# Mutations in a nanobody designed against a sensor histidine kinase

The target is a two-component sensor histidine kinase from Actinomycetes, possibly a single domain of it.

Target sequence: MRESLRTLNASPPALALGVALRADCSAFSDRTGIPAELVVLDQTPPELPSSRSEALVTAVREALLNVEKHAWASAVVVTVGRFGSSITVAVHDDGVGLGEQHRPGIGLTSTADALARLGGSLTVQSDTDGGTAWRARLPC

Starting nanobody, numbered sequentially along the chain: QVQLQESGGGLVQAGGSLRLSCAASGNTSSIILMGWYRQAPGKEREFVAGIMGEFPEYADSVKGRFTISRDNAKNTVYLQMNSLKPEDTAVYYCAALASYEPQWYWGQGTQVTVSS

Folding the sequences together gives this model.
Amino acid sequence: MRESLRTLNASPPALALGVALRADCSAFSDRTGIPAELVVLDQTPPELPSSRSEALVTAVREALLNVEKHAWASAVVVTVGRFGSSITVAVHDDGVGLGEQHRPGIGLTSTADALARLGGSLTVQSDTDGGTAWRARLPC
Amino acid sequence: QVQLQESGGGLVQAGGSLRLSCAASGNTSSIILMGWYRQAPGKEREFVAGIMGEFPEYADSVKGRFTISRDNAKNTVYLQMNSLKPEDTAVYYCAALASYEPQWYWGQGTQVTVSS
Repeated sequence: MRESLRTLNASPPALALGVALRADCSAFSDRTGIPAELVVLDQTPPELPSSRSEALVTAVREALLNVEKHAWASAVVVTVGRFGSSITVAVHDDGVGLGEQHRPGIGLTSTADALARLGGSLTVQSDTDGGTAWRARLPC
Repeated sequence: QVQLQESGGGLVQAGGSLRLSCAASGNTSSIILMGWYRQAPGKEREFVAGIMGEFPEYADSVKGRFTISRDNAKNTVYLQMNSLKPEDTAVYYCAALASYEPQWYWGQGTQVTVSS
């Protein structure tokens, strides 16, 4: 096995975003008691301007807030990686998924708008017997 | 522990098709992402396609030509590769990411060779 996840994508731009996301996972776990882990999926993400990094971090924070409020999850995984010409960050929980009363909050609507203005998107998928996956994507 | 078994590689003419399979066994309930990476001689391993939940992702070089799908009942993912080009020649590796102590698992790889 290669060294742990921290050595998979050690470029400066990936490290900076990864540092912020890892700090957010730790803060979430400290506050909620729910384990949360950052996993870096791609080896060499390109350098991102700060506005793009901030949009991705904001999307993760809003998704983690939704997990805290609604998911009844016992674990959370945040992934970050480059897929083609895009950077993707996803928050996956093992909770109850989205119910009938789900509607986007102001934070998620604002986040989706911010991502769209940068050429990206926010998508969500849930399963009736599994958790929720929130995916924020931005072009590099 | 997760084990991955790939199959379906081989030699094909340009413009042809192949379908790769990867069956996962072991603690498969912890798998949150499965996908395919490839490595051509002298090149770094690169992402090809992945699926998390029902969210597929594709490298730009294969989008529109390759399709990833998953059979949840068998914990198996497939990579349908159409309109193959010589630059698709590589060893294709199945990869899985488990959630409980996030860790990558890799198959042994299967050779795909596309002749012109």

All structures and effects described here are computed, and none has been confirmed by experiment.

## Phenylalanine 55 to threonine

This mutant comes out behind the starting design, the initial reference, in the prediction. In CDR2, Phe55 packs against target Val124, Gln125, Ala133 and Arg135, and its backbone hydrogen-bonds to Gln125. With threonine, the complex cannot be modelled reliably, suggesting that the ring helps seat the loop in this particular design.

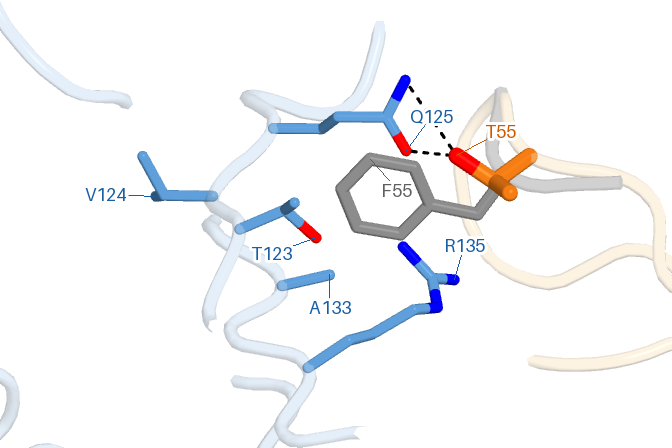
Phenylalanine 55 to threonine near target Val124, Gln125, Ala133 and Arg135, with the old side chain gray, the new one orange and target residues blue. Here and below, any dashes link polar atoms that lie close in one sampled model; some don't hold up in repeat predictions, and the text doesn't count them.

## Serine 29 to phenylalanine

Predicted affinity is essentially unchanged, and the reference stays. Neither side chain at this CDR1 position touches the target consistently. The nanobody shifts and loses some CDR2 contacts, including the salt bridge from its Glu57 to target Arg137, at no evident cost.

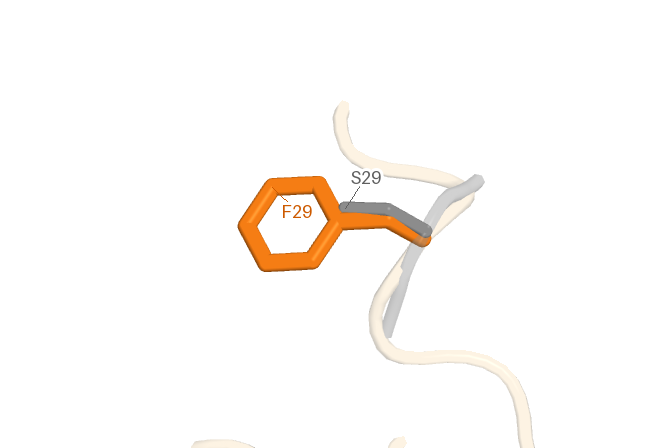
Serine 29 to phenylalanine, with no target residue close enough to show.

## Isoleucine 32 to tyrosine and leucine 33 to valine

The pair is predicted to be damaging and is discarded. In the reference's CDR1, Ile32 rests on target Val77 and His92, while Leu33 grazes target Leu41. The mutant has no dependable binding geometry. Tyrosine may be too bulky here, but the two effects cannot be separated.

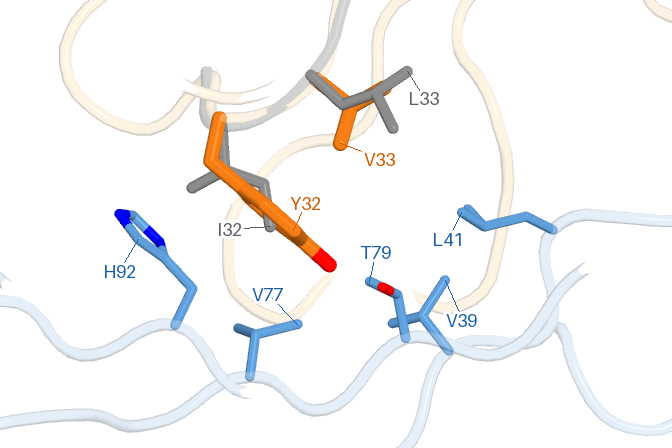
Isoleucine 32 to tyrosine and leucine 33 to valine, overlaid on the earlier pose near target Leu41, Val77 and His92.

## Isoleucine 32 to alanine, methionine 52 to leucine and tyrosine 100 to arginine

This mutant is a better predicted binder and becomes the reference. Ala32 keeps the contacts with target Val77 and His92 using a smaller side chain. In CDR2, Leu52 retains methionine's packing on target Ala90 and adds His92. In CDR3, where Tyr100 had no stable partner, Arg100 hydrogen-bonds to target Ser74 and forms a salt bridge with Asp94. Closer packing and charge pairing could both contribute, but the nanobody also shifts, and no single mutation can be credited.

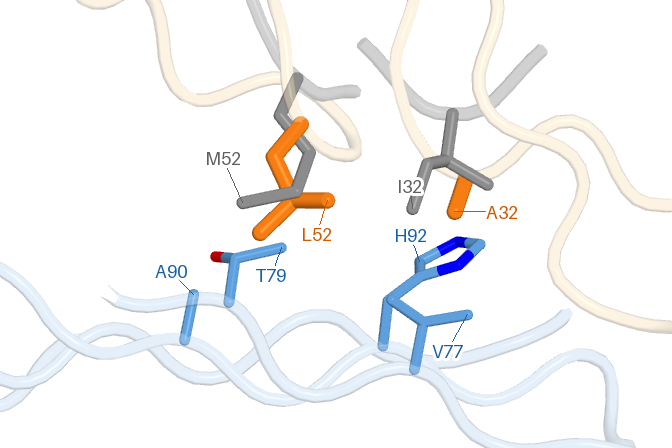
Methionine 52 to leucine and isoleucine 32 to alanine beside target Val77, Thr79, Ala90 and His92.

## Glycine 53 to glutamate and tyrosine 58 to methionine

Predicted affinity falls sharply, and neither mutation is kept. Both CDR2 residues make only light contact in the reference: Gly53 with target His92, Asp127 and Ala133, and Tyr58 with target Phe83 and Gly84. The mutant cannot be placed with confidence. Glutamate might crowd the space glycine leaves and be repelled by Asp127, although it is not tested alone.

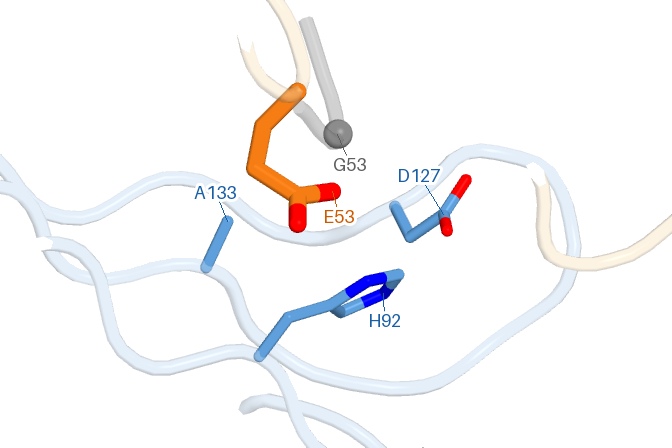
Glycine 53 to glutamate near target His92, Asp127 and Ala133.

## Tyrosine 58 to phenylalanine and arginine 100 to phenylalanine

Together these mutations are expected to hurt, so the reference stands. Phe58 brushes target Phe83 and Gly84 just as tyrosine does. Phe100 gives up the hydrogen bond to target Ser74 and the salt bridge to Asp94, leaving only slight contact with Ser74 and Ala75. Losing those polar interactions is the likelier cause.

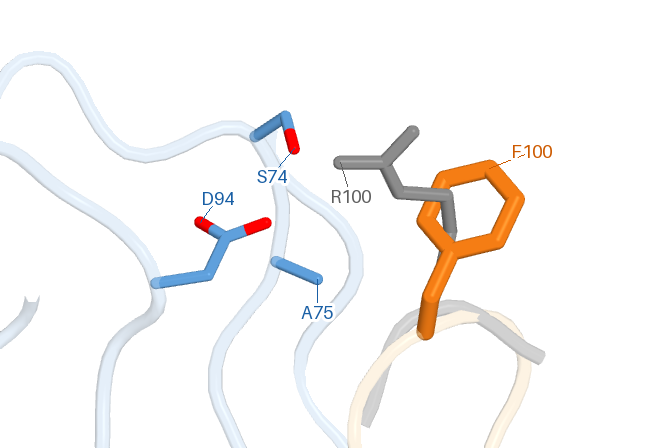
Arginine 100 to phenylalanine beside target Ser74, Ala75 and Asp94.

## Alanine 32 to asparagine

The mutant is a poorer predicted binder and is set aside. Ala32 lies against target Val77 and His92, whereas asparagine yields no reliable complex. Its amide probably suits this largely nonpolar contact poorly, since burying it requires hydrogen-bond partners.

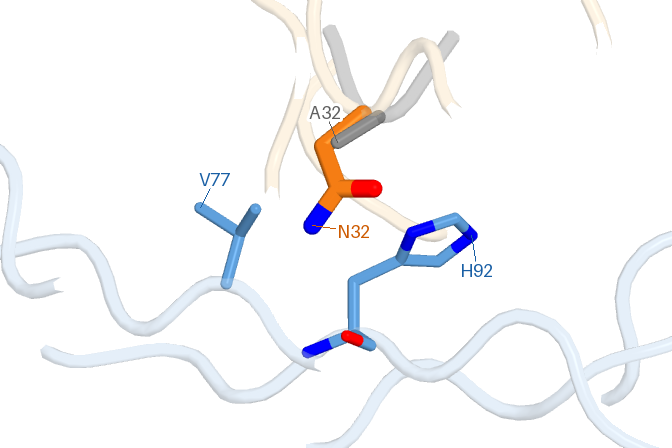
Alanine 32 to asparagine, overlaid on the earlier pose beside target Val77 and His92.

## Glutamate 54 to isoleucine

The mutation is predicted to be tolerated but brings no gain and is not adopted. Glu54 in CDR2 both packs against and hydrogen-bonds to target Gln125. Isoleucine keeps only the packing, which suggests that the hydrogen bond is dispensable.

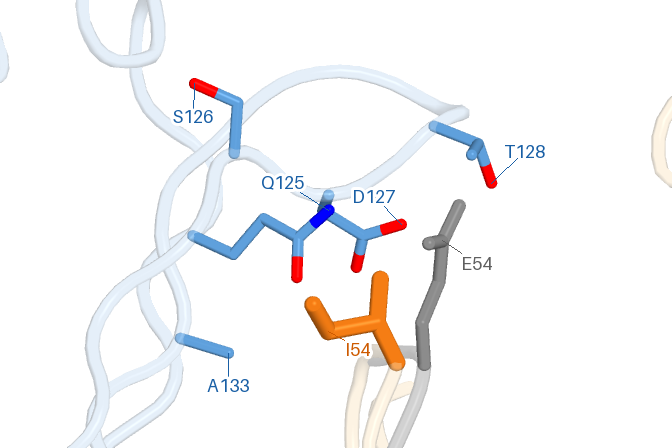
Glutamate 54 to isoleucine near target Gln125, Ser126 and Asp127.

## Tryptophan 104 to histidine

Predicted affinity falls, and tryptophan is retained. This CDR3 residue covers target Val39 and Leu41, and with histidine the model finds no convincing placement. The smaller, more polar ring is probably a poor cover for these aliphatic side chains.

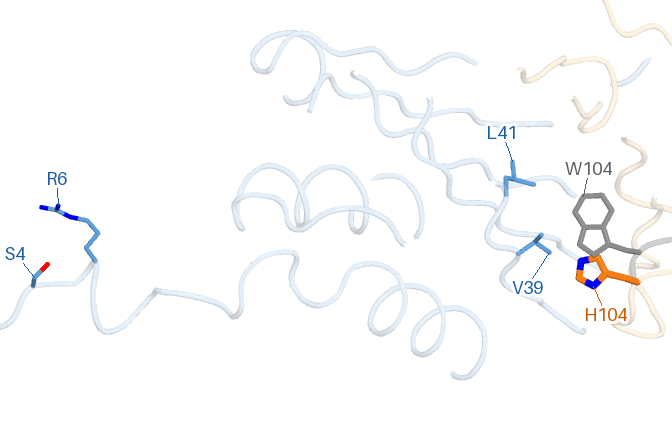
Tryptophan 104 to histidine near target Val39 and Leu41.

## Alanine 32 to glutamate

This mutant comes out far behind in the prediction and is dropped. Alanine's packing on target Val77 and His92 gives way to an uncertain complex. Shielding a carboxylate from water is costly, and target Asp93 is nearby, which may explain why glutamate fares even worse than asparagine.

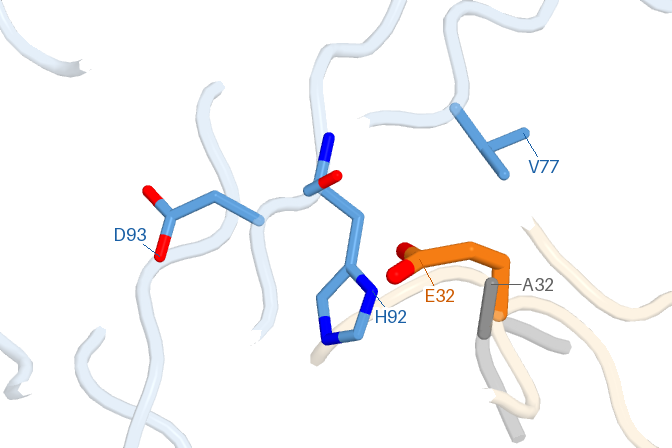
Alanine 32 to glutamate, overlaid on the earlier pose near target Val77, His92 and Asp93.

## Serine 99 to isoleucine

Predicted affinity rises sharply, making this mutant the new reference. Ser99 in CDR3 packs only on target Val77. Isoleucine reaches across Ala75, Val76, Val77, His92, Asp93 and Asp94, apparently filling a surface that serine leaves uncovered. The gain comes even though nanobody Ala32 loses target Val77 and nanobody Phe55 loses target Val124 and Ala133.

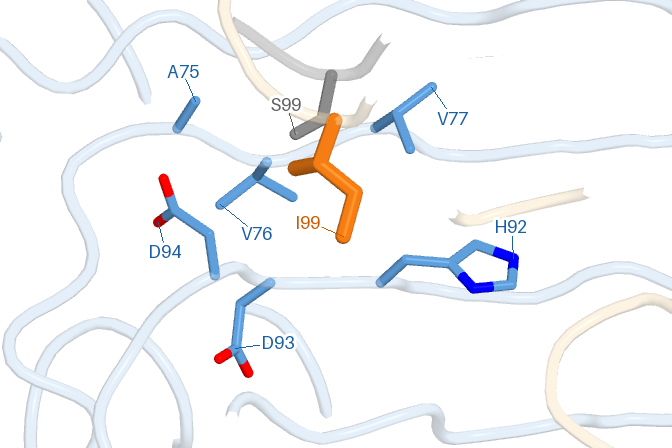
Serine 99 to isoleucine against target Ala75, Val76, Val77, His92, Asp93 and Asp94.

## Phenylalanine 55 to glycine and proline 102 to alanine

The pair is predicted to be advantageous and is carried into the reference. By this stage Phe55 packs only on target Arg135, which glycine merely grazes. In CDR3, Ala102 keeps proline's contact with target Glu37 but loses Val77. Nanobody Leu52 regains packing on target Ala90.

The contacts do not readily explain the gain, though both mutations could let the loops settle more freely. The contrast with the earlier threonine mutant suggests that the value of Phe55 depends on the rest of the design.

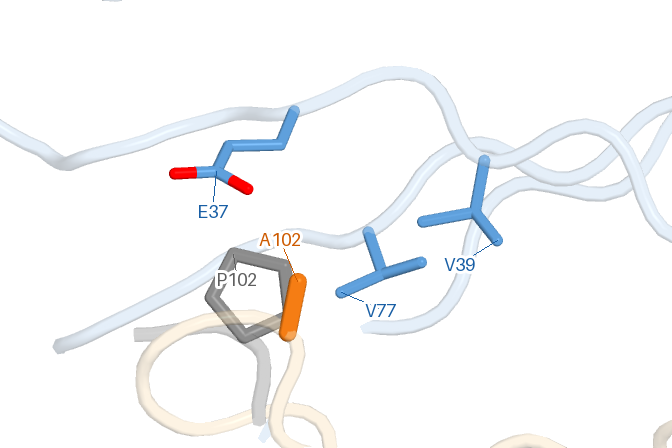
Proline 102 to alanine near target Glu37, Val39 and Val77.

## Glycine 55 to valine

The mutant comes out level in the prediction, and glycine stays. Valine restores packing on target Arg135, while nanobody Leu52 loses target Ala90 and nanobody Glu57 loses a hydrogen bond to target Thr88. These changes may offset one another.

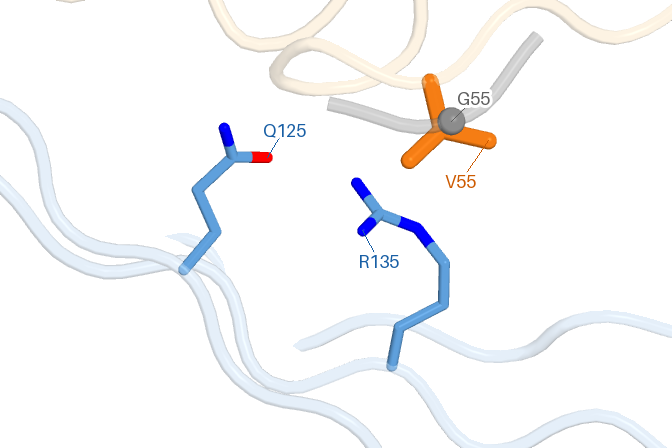
Glycine 55 to valine near target Gln125 and Arg135.

## Leucine 97 to tyrosine

This mutation is predicted to be severely damaging and is rejected. Leu97 in CDR3 packs on target Val39. Tyrosine keeps that contact and adds Val77, but nanobody Leu52 loses its packing on target Thr79, Ala90 and His92. The larger ring may wedge the neighbouring surfaces apart.

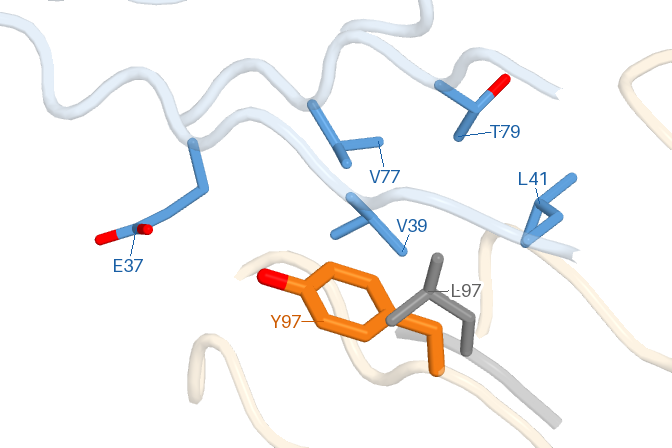
Leucine 97 to tyrosine near target Val39, Val77 and Thr79.

## Glycine 55 to glutamine and isoleucine 99 to phenylalanine

The result is a poorer predicted binder, leaving the reference unchanged. Gln55 adds a hydrogen bond to target Gln125 and packs on Arg135. Phe99 keeps most of isoleucine's contacts but loses target Val76, and nanobody Leu52 separates from target Leu41 and Thr79. A flat ring may fit less well than branched isoleucine, though neither mutation is tested alone.

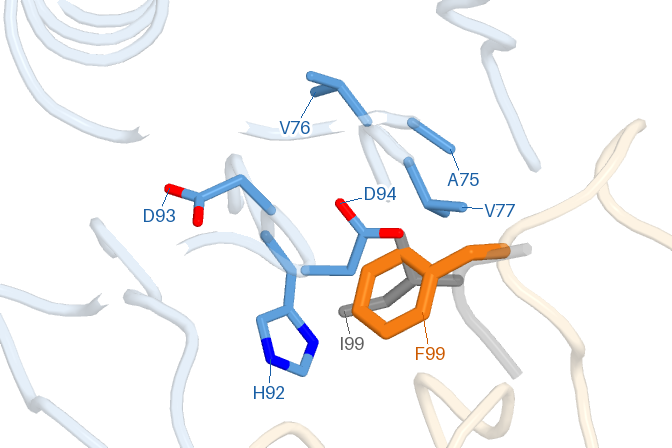
Isoleucine 99 to phenylalanine near target Ala75, Val76, Val77 and His92.

## Tyrosine 58 to lysine

Predicted affinity holds steady, so the mutation is not taken up. Lysine, like tyrosine, only skims target Phe83 and Gly84. This tolerance suggests that positions 53 and 100 account for the losses in the earlier pairs involving Tyr58.

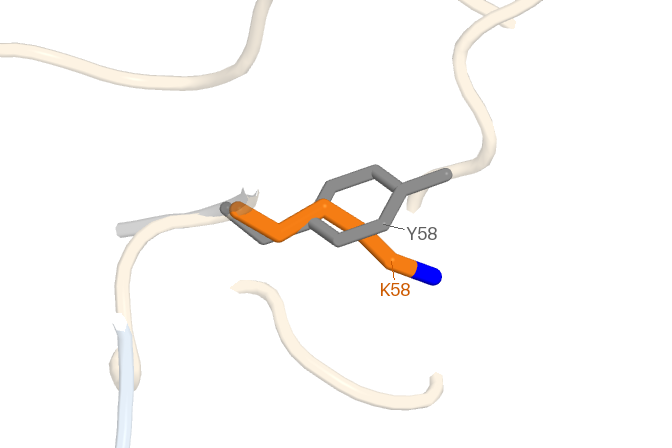
Tyrosine 58 to lysine, with no target residue near enough to draw.

## Serine 29 to glycine, glutamate 54 to aspartate and glycine 55 to asparagine

These mutations are predicted to be tolerated together, without displacing the reference. Gly29 loses serine's faint contact with target Asp129, the shorter Asp54 only just reaches target Gln125, and Asn55 packs on target Arg135. The positions appear permissive in this background.

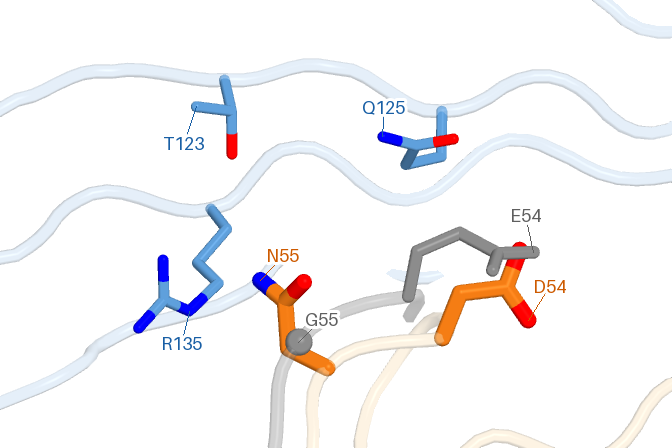
Glutamate 54 to aspartate and glycine 55 to asparagine near target Thr123, Gln125 and Arg135.

## The final design

The best design carries Ala32, Leu52, Gly55, Ile99, Arg100 and Ala102. It comes out far ahead of the starting nanobody in the prediction, with a confidently modelled interface.

Final sequence: QVQLQESGGGLVQAGGSLRLSCAASGNTSSIALMGWYRQAPGKEREFVAGILGEGPEYADSVKGRFTISRDNAKNTVYLQMNSLKPEDTAVYYCAALAIREAQWYWGQGTQVTVSS

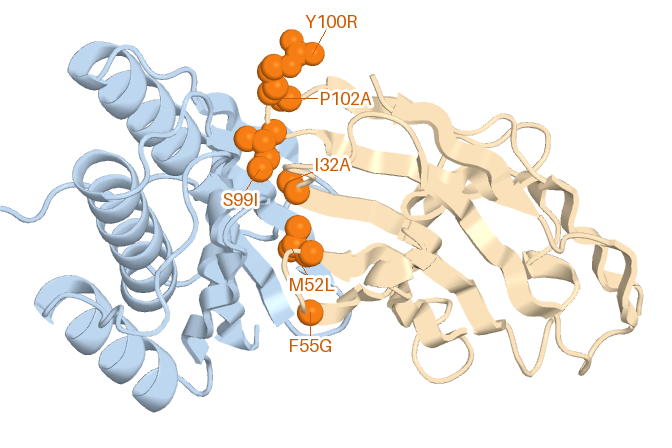
The final complex, with the target pale blue, the nanobody pale orange and side chains that differ from the start as orange spheres.

## What the predictions favor

The predictions favor well-fitted nonpolar side chains across the target's strands. Nanobody Ile99, spanning target Ala75 to Val77 and His92 to Asp94, gives the clearest gain. Leu97 covers target Val39, Trp104 covers Val39 and Leu41, and Leu52 meets Leu41, Thr79, Ala90 and His92. Position 32, against target His92, suits a nonpolar residue such as alanine.

Polar interactions complement this core. Nanobody Glu57 pairs with target Arg135 and Arg137, while framework Tyr37 hydrogen-bonds to the backbone of target Leu41 and framework Phe47 packs on target Asp42 and Phe83. None of these is mutated, so their importance is untested. Arginine appears preferable to phenylalanine at nanobody position 100, although its salt bridge to target Asp94 is not a steady feature of the final model. Nanobody positions 29, 54 and 58 accept varied side chains, as does 55 in the later designs.

The predictions disfavor asparagine or glutamate at nanobody position 32, tyrosine at 97 and histidine at 104. Glutamate at 53, tyrosine at 32 and phenylalanine at 99 are also suspect, though each appears only alongside another mutation. Added bulk or a new hydrogen bond is not expected to help when it comes at the expense of the central packing around Leu52.